# Design review of a nanobody against a Gemella FeS cluster biogenesis protein

The target was the FeS cluster biogenesis domain-containing protein from Gemella.

Target sequence: MANTDNQLILITDVAVGKFQEMLFDADKRDSYLKISIALEGTQMHYAIDIKDELEDGDKVLNFGDLKVLVNEEDELLLKGLEIDYVQDEYGSEFTLHNPNMIEIYDDEDGGCCGNGCCCG

Starting nanobody, numbered sequentially rather than by an antibody scheme: QVQLVESGGGLVQAGGSLRLSCAASGRISSIDHMGWFRQAPGKEREFVAAINWSGGRTYYADSVKGRFTISRDNAKNTVYLQMNSLKPEDTAVYYCAAFYAFRTSDYIEYRLAYWGQGTQVTVSS

This is the structural model for those sequences.
Amino acid sequence: MANTDNQLILITDVAVGKFQEMLFDADKRDSYLKISIALEGTQMHYAIDIKDELEDGDKVLNFGDLKVLVNEEDELLLKGLEIDYVQDEYGSEFTLHNPNMIEIYDDEDGGCCGNGCCCG
Amino acid sequence: QVQLVESGGGLVQAGGSLRLSCAASGRISSIDHMGWFRQAPGKEREFVAAINWSGGRTYYADSVKGRFTISRDNAKNTVYLQMNSLKPEDTAVYYCAAFYAFRTSDYIEYRLAYWGQGTQVTVSS
Repeated sequence: MANTDNQLILITDVAVGKFQEMLFDADKRDSYLKISIALEGTQMHYAIDIKDELEDGDKVLNFGDLKVLVNEEDELLLKGLEIDYVQDEYGSEFTLHNPNMIEIYDDEDGGCCGNGCCCG
Repeated sequence: QVQLVESGGGLVQAGGSLRLSCAASGRISSIDHMGWFRQAPGKEREFVAAINWSGGRTYYADSVKGRFTISRDNAKNTVYLQMNSLKPEDTAVYYCAAFYAFRTSDYIEYRLAYWGQGTQVTVSS
């Protein structure tokens, strides 16, 4: 819906609604949704957690009544993240896409096996 | 809160069949996947099968494809695991789980899972 030019993260209205339902179902309506980056070797992945309190360095982003935490340490890597909730005739799921994450890590591509990207 | 209650476990001869049930109660409108994991003694918990709640897409571990079938009954908020052609290797505690899927261009991850208490399945030769 309406997002400001200064938003660190874009979450679509559909995804916001789904997160709010999730928090309501978990009896965590007043809690925060924390989005963070974890590095496993050379591979980054997104972490999404429910938190009851802020930690040092956490910033609060508001999407209506949904409160999202991002720590200042992750801010650069999370900038530009787009979260949506998509649906087709067979199911639905959250999606995460960051067009700004190309070349964030300068690692040689030696082929991928066993980490969820390739190798049949 | 979400509550998951499994039933249908037991002792069965190799080659036999069992049907597991998992009834979900509480506020479950947001849950997008339900499924089954299992844990044999001394082993890590492993994925067995899952179903997307809204659309019905199913997923199976290679070790159970063709033998196990997951299904759902939306009116009863229940998922079922029909287990046929059971082998001693299928012996484990089976856990029902409800979770959310998060897909990137590179991978899919399951997050924020709720777990049942587990039901024992024992397959004797």

All structures and binding outcomes here were predicted by computation, and none was measured in an assay.

## CDR2 and the target's Tyr90 loop

With p.Gly55Met engineered into the binder, the target was predicted to find it a looser partner. Gly55 in CDR2 had only grazed target Glu89, Tyr90 and Gly91, whereas methionine rested against Glu89 and Gly91. Hydrogen bonds to target Ser92 were rearranged, with binder Ser54 losing its bond and Asp32 gaining one. The added bulk may have disturbed this polar network. The starting sequence remained the working design.

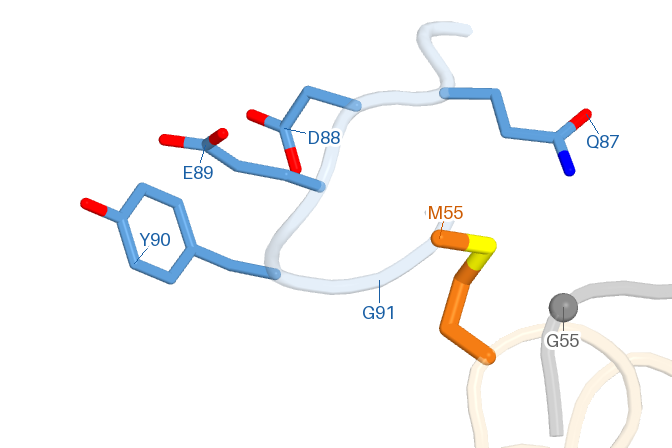
The p.Gly55Met site, with the old residue in gray, the new in orange and target Gln87 to Gly91 in blue. Only one of the repeated predictions is pictured each time, with dashes for its possible hydrogen bonds; the text follows the consensus of the predictions, so the two can differ.

## CDR3 and the target's strands

The next mutant carried p.Ala101Leu and was predicted to be a tighter binder than the working design. This CDR3 position kept its main-chain hydrogen bond with target Phe94, and the longer side chain now reached target Glu93. Leucine can lie along the nonpolar stem of a glutamate, which may have helped. The edit was carried forward.

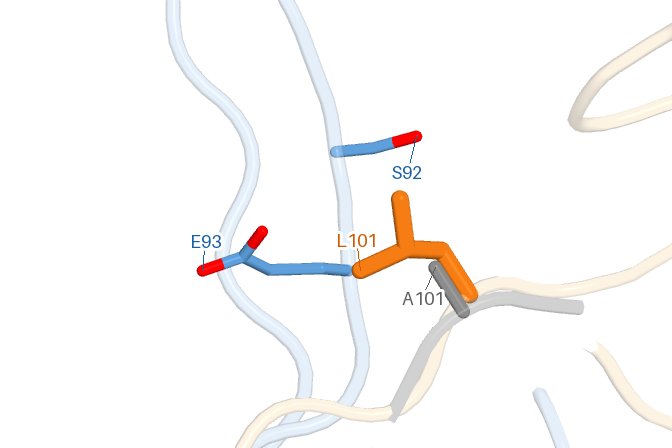
The p.Ala101Leu edit beside target Ser92 and Glu93.

Carrying p.Tyr110Pro, the binder was predicted to bind better, and this edit also joined the working design. Neither residue made lasting contact with the target, and binder Leu101 lost its contact with target Glu93, so the contacts did not explain the gain. Proline restricts the backbone and may have favored a useful CDR3 shape.

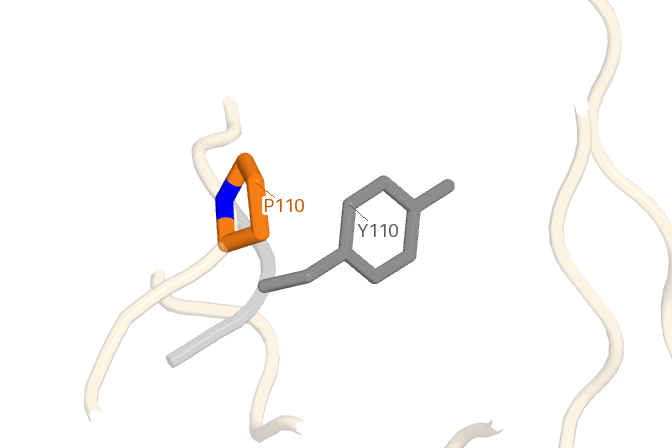
The p.Tyr110Pro edit, with no target residue near enough to show.

When p.Leu112His was made, predicted binding went down. Leucine had lain against target Met22 and Ile48. Histidine kept Met22, reached target Asp49 and Ile50, and traded packing against Ile48 for a hydrogen bond to its backbone. Farther off, binder Ser29 lost its bond to target Asp25. A polar ring probably suited this hydrophobic patch less well, and leucine stayed.

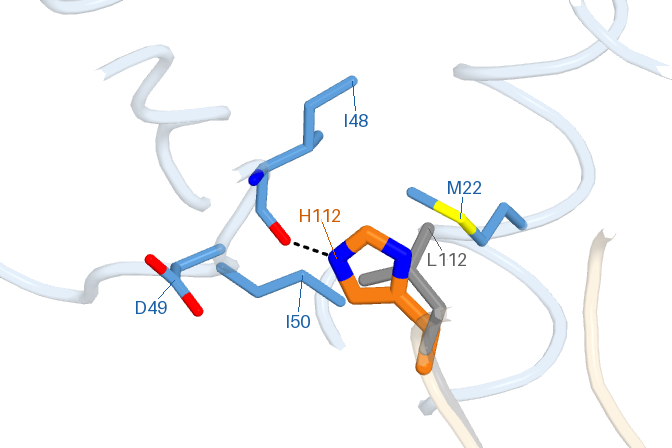
The p.Leu112His edit among target Met22, Ile48, Asp49 and Ile50.

The p.Tyr107Pro form was modelled as gripping the target far less tightly and was dropped. Tyrosine had leaned on target His45 and hydrogen-bonded to the backbone of target Tyr46, while proline held no stable contact. The binder shifted, and its Arg27 lost packing against target Phe24 and Asp25. Unlike the proline at 110, this one removed a side chain that engaged the target, a likely reason for the difference.

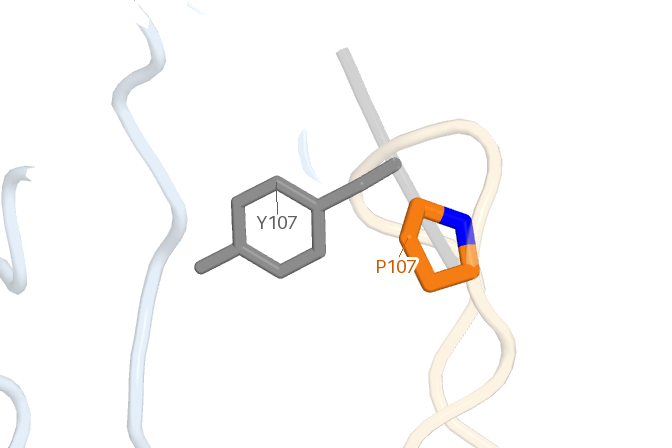
The p.Tyr107Pro edit, with the old binder overlaid on the new pose and no target residue in range.

With p.Leu101Ala/p.Arg111Tyr built in, the binder was expected to be a looser partner, and neither edit was kept. Ala101 only brushed target Phe94, without leucine's main-chain bond. Tyr111 exchanged arginine's hydrogen bond to the target Tyr46 backbone for contact with target Met22 and Ile48. The pose moved, and binder Asp32 lost its contacts with target Tyr85 and Ser92. Alanine had already fared worse than leucine at 101, but the tyrosine's share could not be separated.

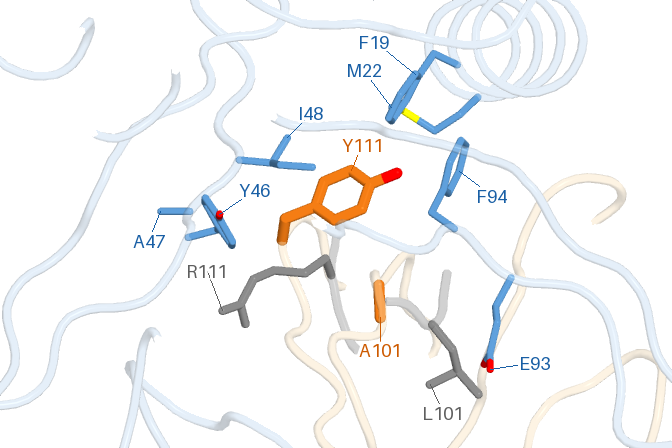
The p.Leu101Ala/p.Arg111Tyr edits with target Phe19, Met22, Tyr46, Ile48, Glu93 and Phe94.

## CDR1, the target helix and the hydrophobic pocket

The edit evaluated next was p.Ser30Glu, which gave a far looser predicted binder than the working design. Ser30 in CDR1 had nestled against Glu21 and Asp25 of the target helix, bonding to Asp25 through both backbone and hydroxyl. Glutamate merely touched Asp25, and binder Arg27 lost its hold on the helix. A longer, negative side chain was probably repelled by this acidic surface. Serine was retained.

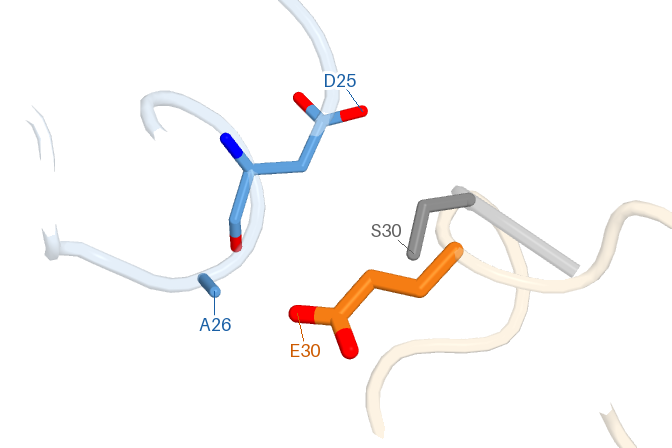
The p.Ser30Glu edit near target Asp25 and Ala26, with the old binder overlaid on the new pose.

Carrying p.Asp32Glu/p.Phe102Val, the binder was predicted to bind far worse, and the pair was discarded. Asp32 had hydrogen-bonded to target Tyr85 and Ser92, while Phe102 in CDR3 had occupied a pocket formed by target Phe19, Ile48, Phe94 and Leu96. The mutant could not be placed reliably, so its contacts were unknown. Valine may have underfilled the pocket, although neither edit was tested alone.

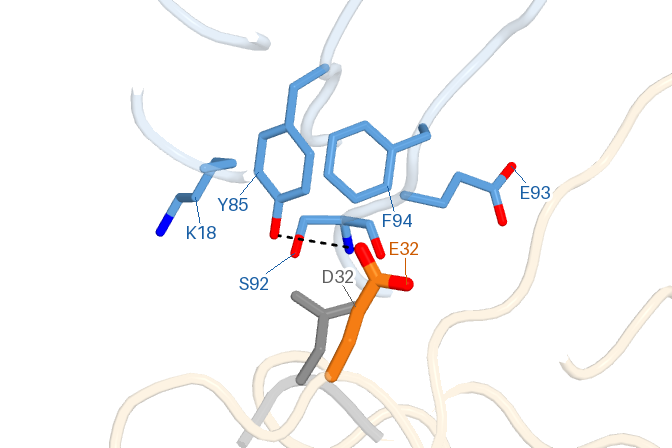
The p.Asp32Glu edit with target Lys18, Tyr85 and Ser92 to Phe94.

When p.Phe102Trp was made, computed binding fell sharply. Tryptophan touched the same pocket residues as phenylalanine and also met target Tyr46, hydrogen-bonding to its backbone. However, the binder moved, and its Ser29 and Ser30 lost bonds to target Asp25. The larger ring seemed to fit only at the expense of the helix contacts, so phenylalanine stayed.

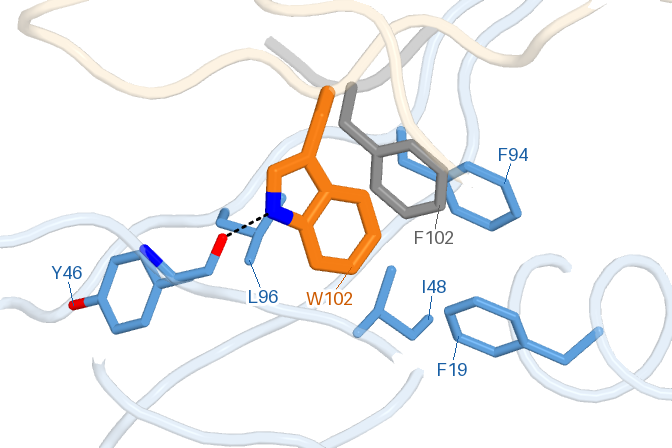
The p.Phe102Trp edit among target Phe19, Tyr46, Ile48, Phe94 and Leu96.

The p.Ser29Pro form was predicted to grip far less tightly and was set aside. Serine's hydrogen bond to target Asp25 gave way to simple contact, and binder Arg27 came away from target Phe24 and Asp25. Proline has neither a hydroxyl nor a backbone NH to offer a carboxylate, and its ring may also have bent CDR1.

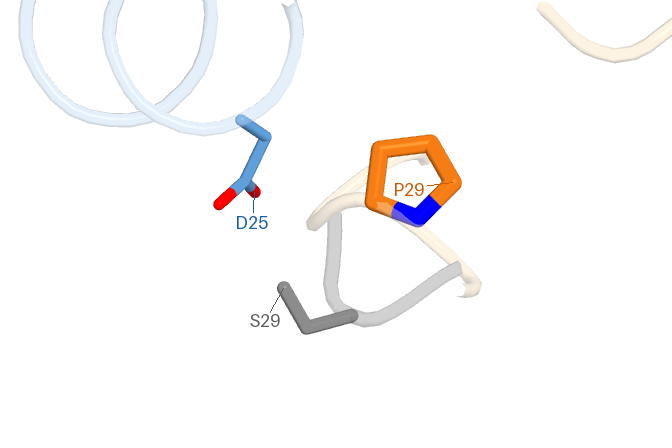
The p.Ser29Pro edit beside target Asp25, with the old binder overlaid on the new pose.

## CDR2 and CDR3 along the Gly91 to His97 strand

With p.Asn52Asp engineered in, the target was predicted to find the binder an essentially unchanged partner. Aspartate sat against target Gly91 as asparagine had, and bonded to the backbone of target Ser92 instead of its side chain. Binder Asp32 swapped its own Ser92 bond for a salt bridge with target Lys18. These exchanges apparently balanced, and the working design kept Asn52.

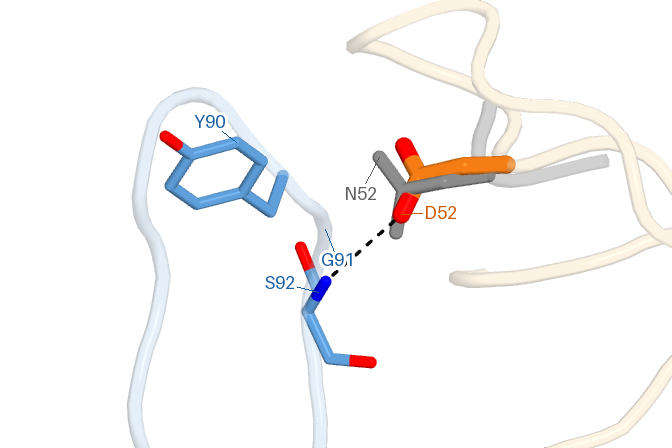
The p.Asn52Asp edit with target Tyr90, Gly91 and Ser92.

The pair p.Ser105Pro/p.Ile108Trp was evaluated next and gave a tighter predicted binder, which became the working design. Pro105 lightly touched target Leu96 and His97, where serine had made no lasting contact, while Trp108 lost isoleucine's faint contact with target Glu93. Elsewhere, binder Leu101 regained Glu93 and the binder Ser30 backbone bonded to target Lys18, though binder Asp32 lost its bond to target Ser92. CDR3 may have settled into a better shape, but neither edit could be credited alone.

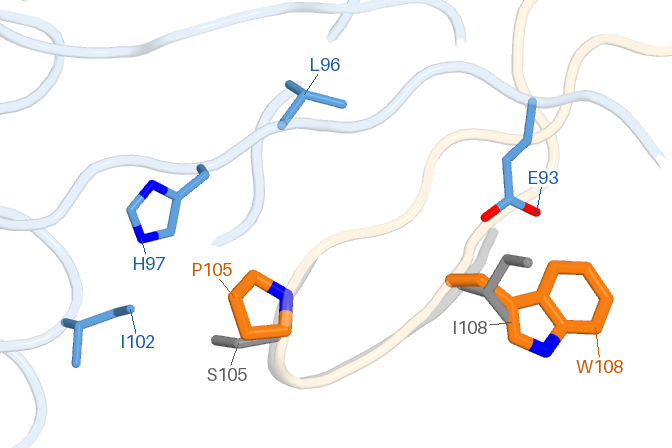
The p.Ser105Pro/p.Ile108Trp edits with target Glu93, Leu96, His97 and Ile102.

Carrying p.Leu101Phe, the binder was computed to bind far worse, so leucine remained. Phenylalanine preserved the main-chain bond with target Phe94 but no longer lay against target Glu93. That hardly explained so large a drop, since an earlier working design had lacked the same contact. With alanine also less favored, the position seemed to prefer a medium-sized aliphatic side chain.

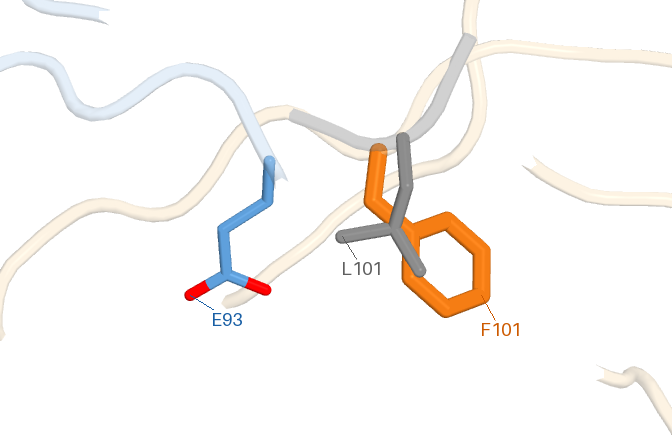
The p.Leu101Phe edit beside target Glu93.

When p.Phe102Lys/p.Arg103Asp was made, predicted binding dropped steeply, and the pair was rejected. Lys102 left the pocket and only skimmed target Glu93. Arg103 had formed a salt bridge with Glu93 and main-chain bonds with target Phe94 and Leu96, whereas Asp103 bonded to target His45 in a shifted pose. The cost of burying lysine and the reversal of charge beside Glu93 were both plausible causes.

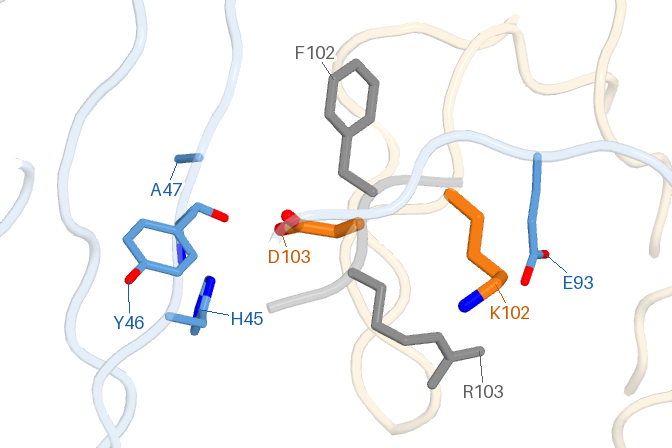
The p.Phe102Lys/p.Arg103Asp edits with target His45 to Ala47 and Glu93, the old binder overlaid on the new pose.

The p.Asn52Leu/p.Phe102Ile form was expected to grip far less tightly and was not kept. No trustworthy arrangement of the complex emerged. Leucine could not have supplied Asn52's side-chain hydrogen bonds to target Ser92, and isoleucine lacked the flat ring that had occupied the pocket around target Phe19 and Phe94. Either loss, or both, might have been responsible.

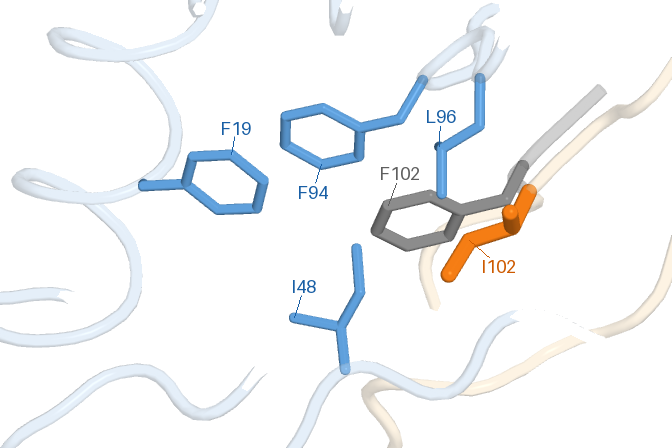
The p.Phe102Ile edit with target Phe19, Ile48, Phe94 and Leu96.

## CDR3 beside target His45 and Tyr46

With p.Tyr107Pro engineered into the updated working design, the target was again predicted to find it a far looser partner. Tyrosine's contact with target His45 vanished, and proline offered nothing stable in return. The pose shifted, separating binder Arg27 and Ser29 from target Asp25. The similar result in both backgrounds suggested that the ring, or the backbone shape it allowed, helped orient the whole binder. Tyr107 stayed.

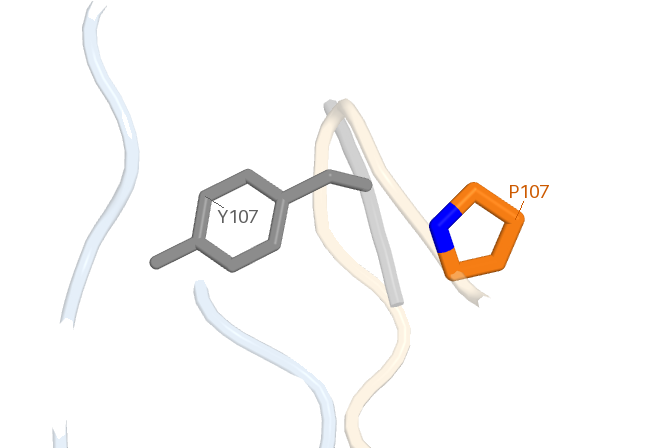
The p.Tyr107Pro edit, with the old binder superimposed on the new pose and no target residue close enough to draw.

Evaluation of p.Arg111Gly gave a binder predicted to be about as tight as the working design, which was left unchanged. Glycine gave up arginine's hydrogen bond to the target Tyr46 backbone and made no lasting contact, while binder Gly56 gained a main-chain bond with target Tyr90. The arginine's bond was apparently either minor or compensated.

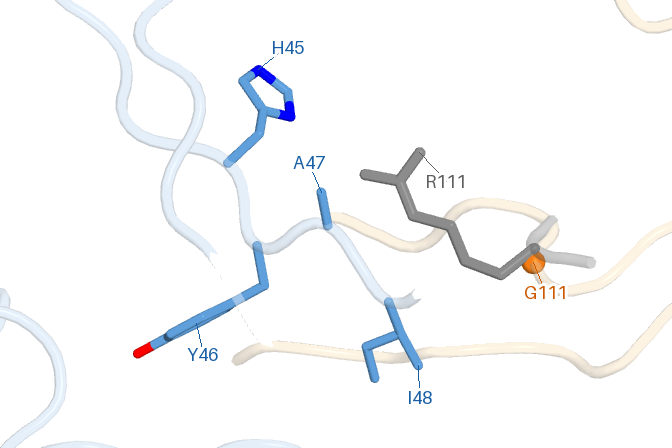
The p.Arg111Gly edit beside target His45 to Ile48.

## The interface as a whole

The best design carried p.Ala101Leu/p.Ser105Pro/p.Ile108Trp/p.Tyr110Pro. It was predicted to bind far better than the starting nanobody, with a confidently modelled interface.

Its sequence was: QVQLVESGGGLVQAGGSLRLSCAASGRISSIDHMGWFRQAPGKEREFVAAINWSGGRTYYADSVKGRFTISRDNAKNTVYLQMNSLKPEDTAVYYCAAFYLFRTPDYWEPRLAYWGQGTQVTVSS

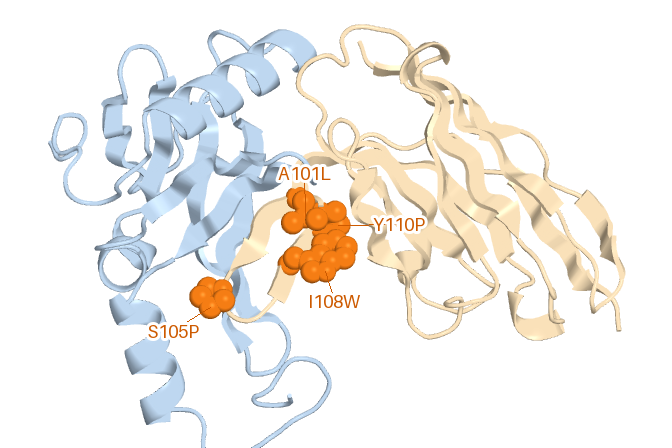
The whole final complex, with the target in pale blue, the binder in pale orange and side chains changed from the start as orange spheres.

The predictions favored a CDR3 whose main chain paired with target Phe94 and Leu96. That stretch was best served by leucine at 101, phenylalanine at 102 in the hydrophobic pocket, and arginine at 103 opposite target Glu93. Every mutant that replaced Phe102 fared far worse, though only tryptophan was tested alone, and Arg103 was changed only in a pair. Around this core, the models preferred aromatic Tyr107 against target His45 and nonpolar Leu112 against target Met22 and Ile48.

In CDR1, they favored small hydrogen-bond donors at 29 and 30, facing target Asp25. Binder position 52 tolerated aspartate, and 111 tolerated glycine. All predicted gains came from CDR3, often at positions with little direct contact, where proline featured in the improved mutants. The predictions argued against proline at binder positions 29 and 107, negative charge at 30, methionine at 55, a polar ring at 112, and side chains larger than leucine at 101 or phenylalanine at 102.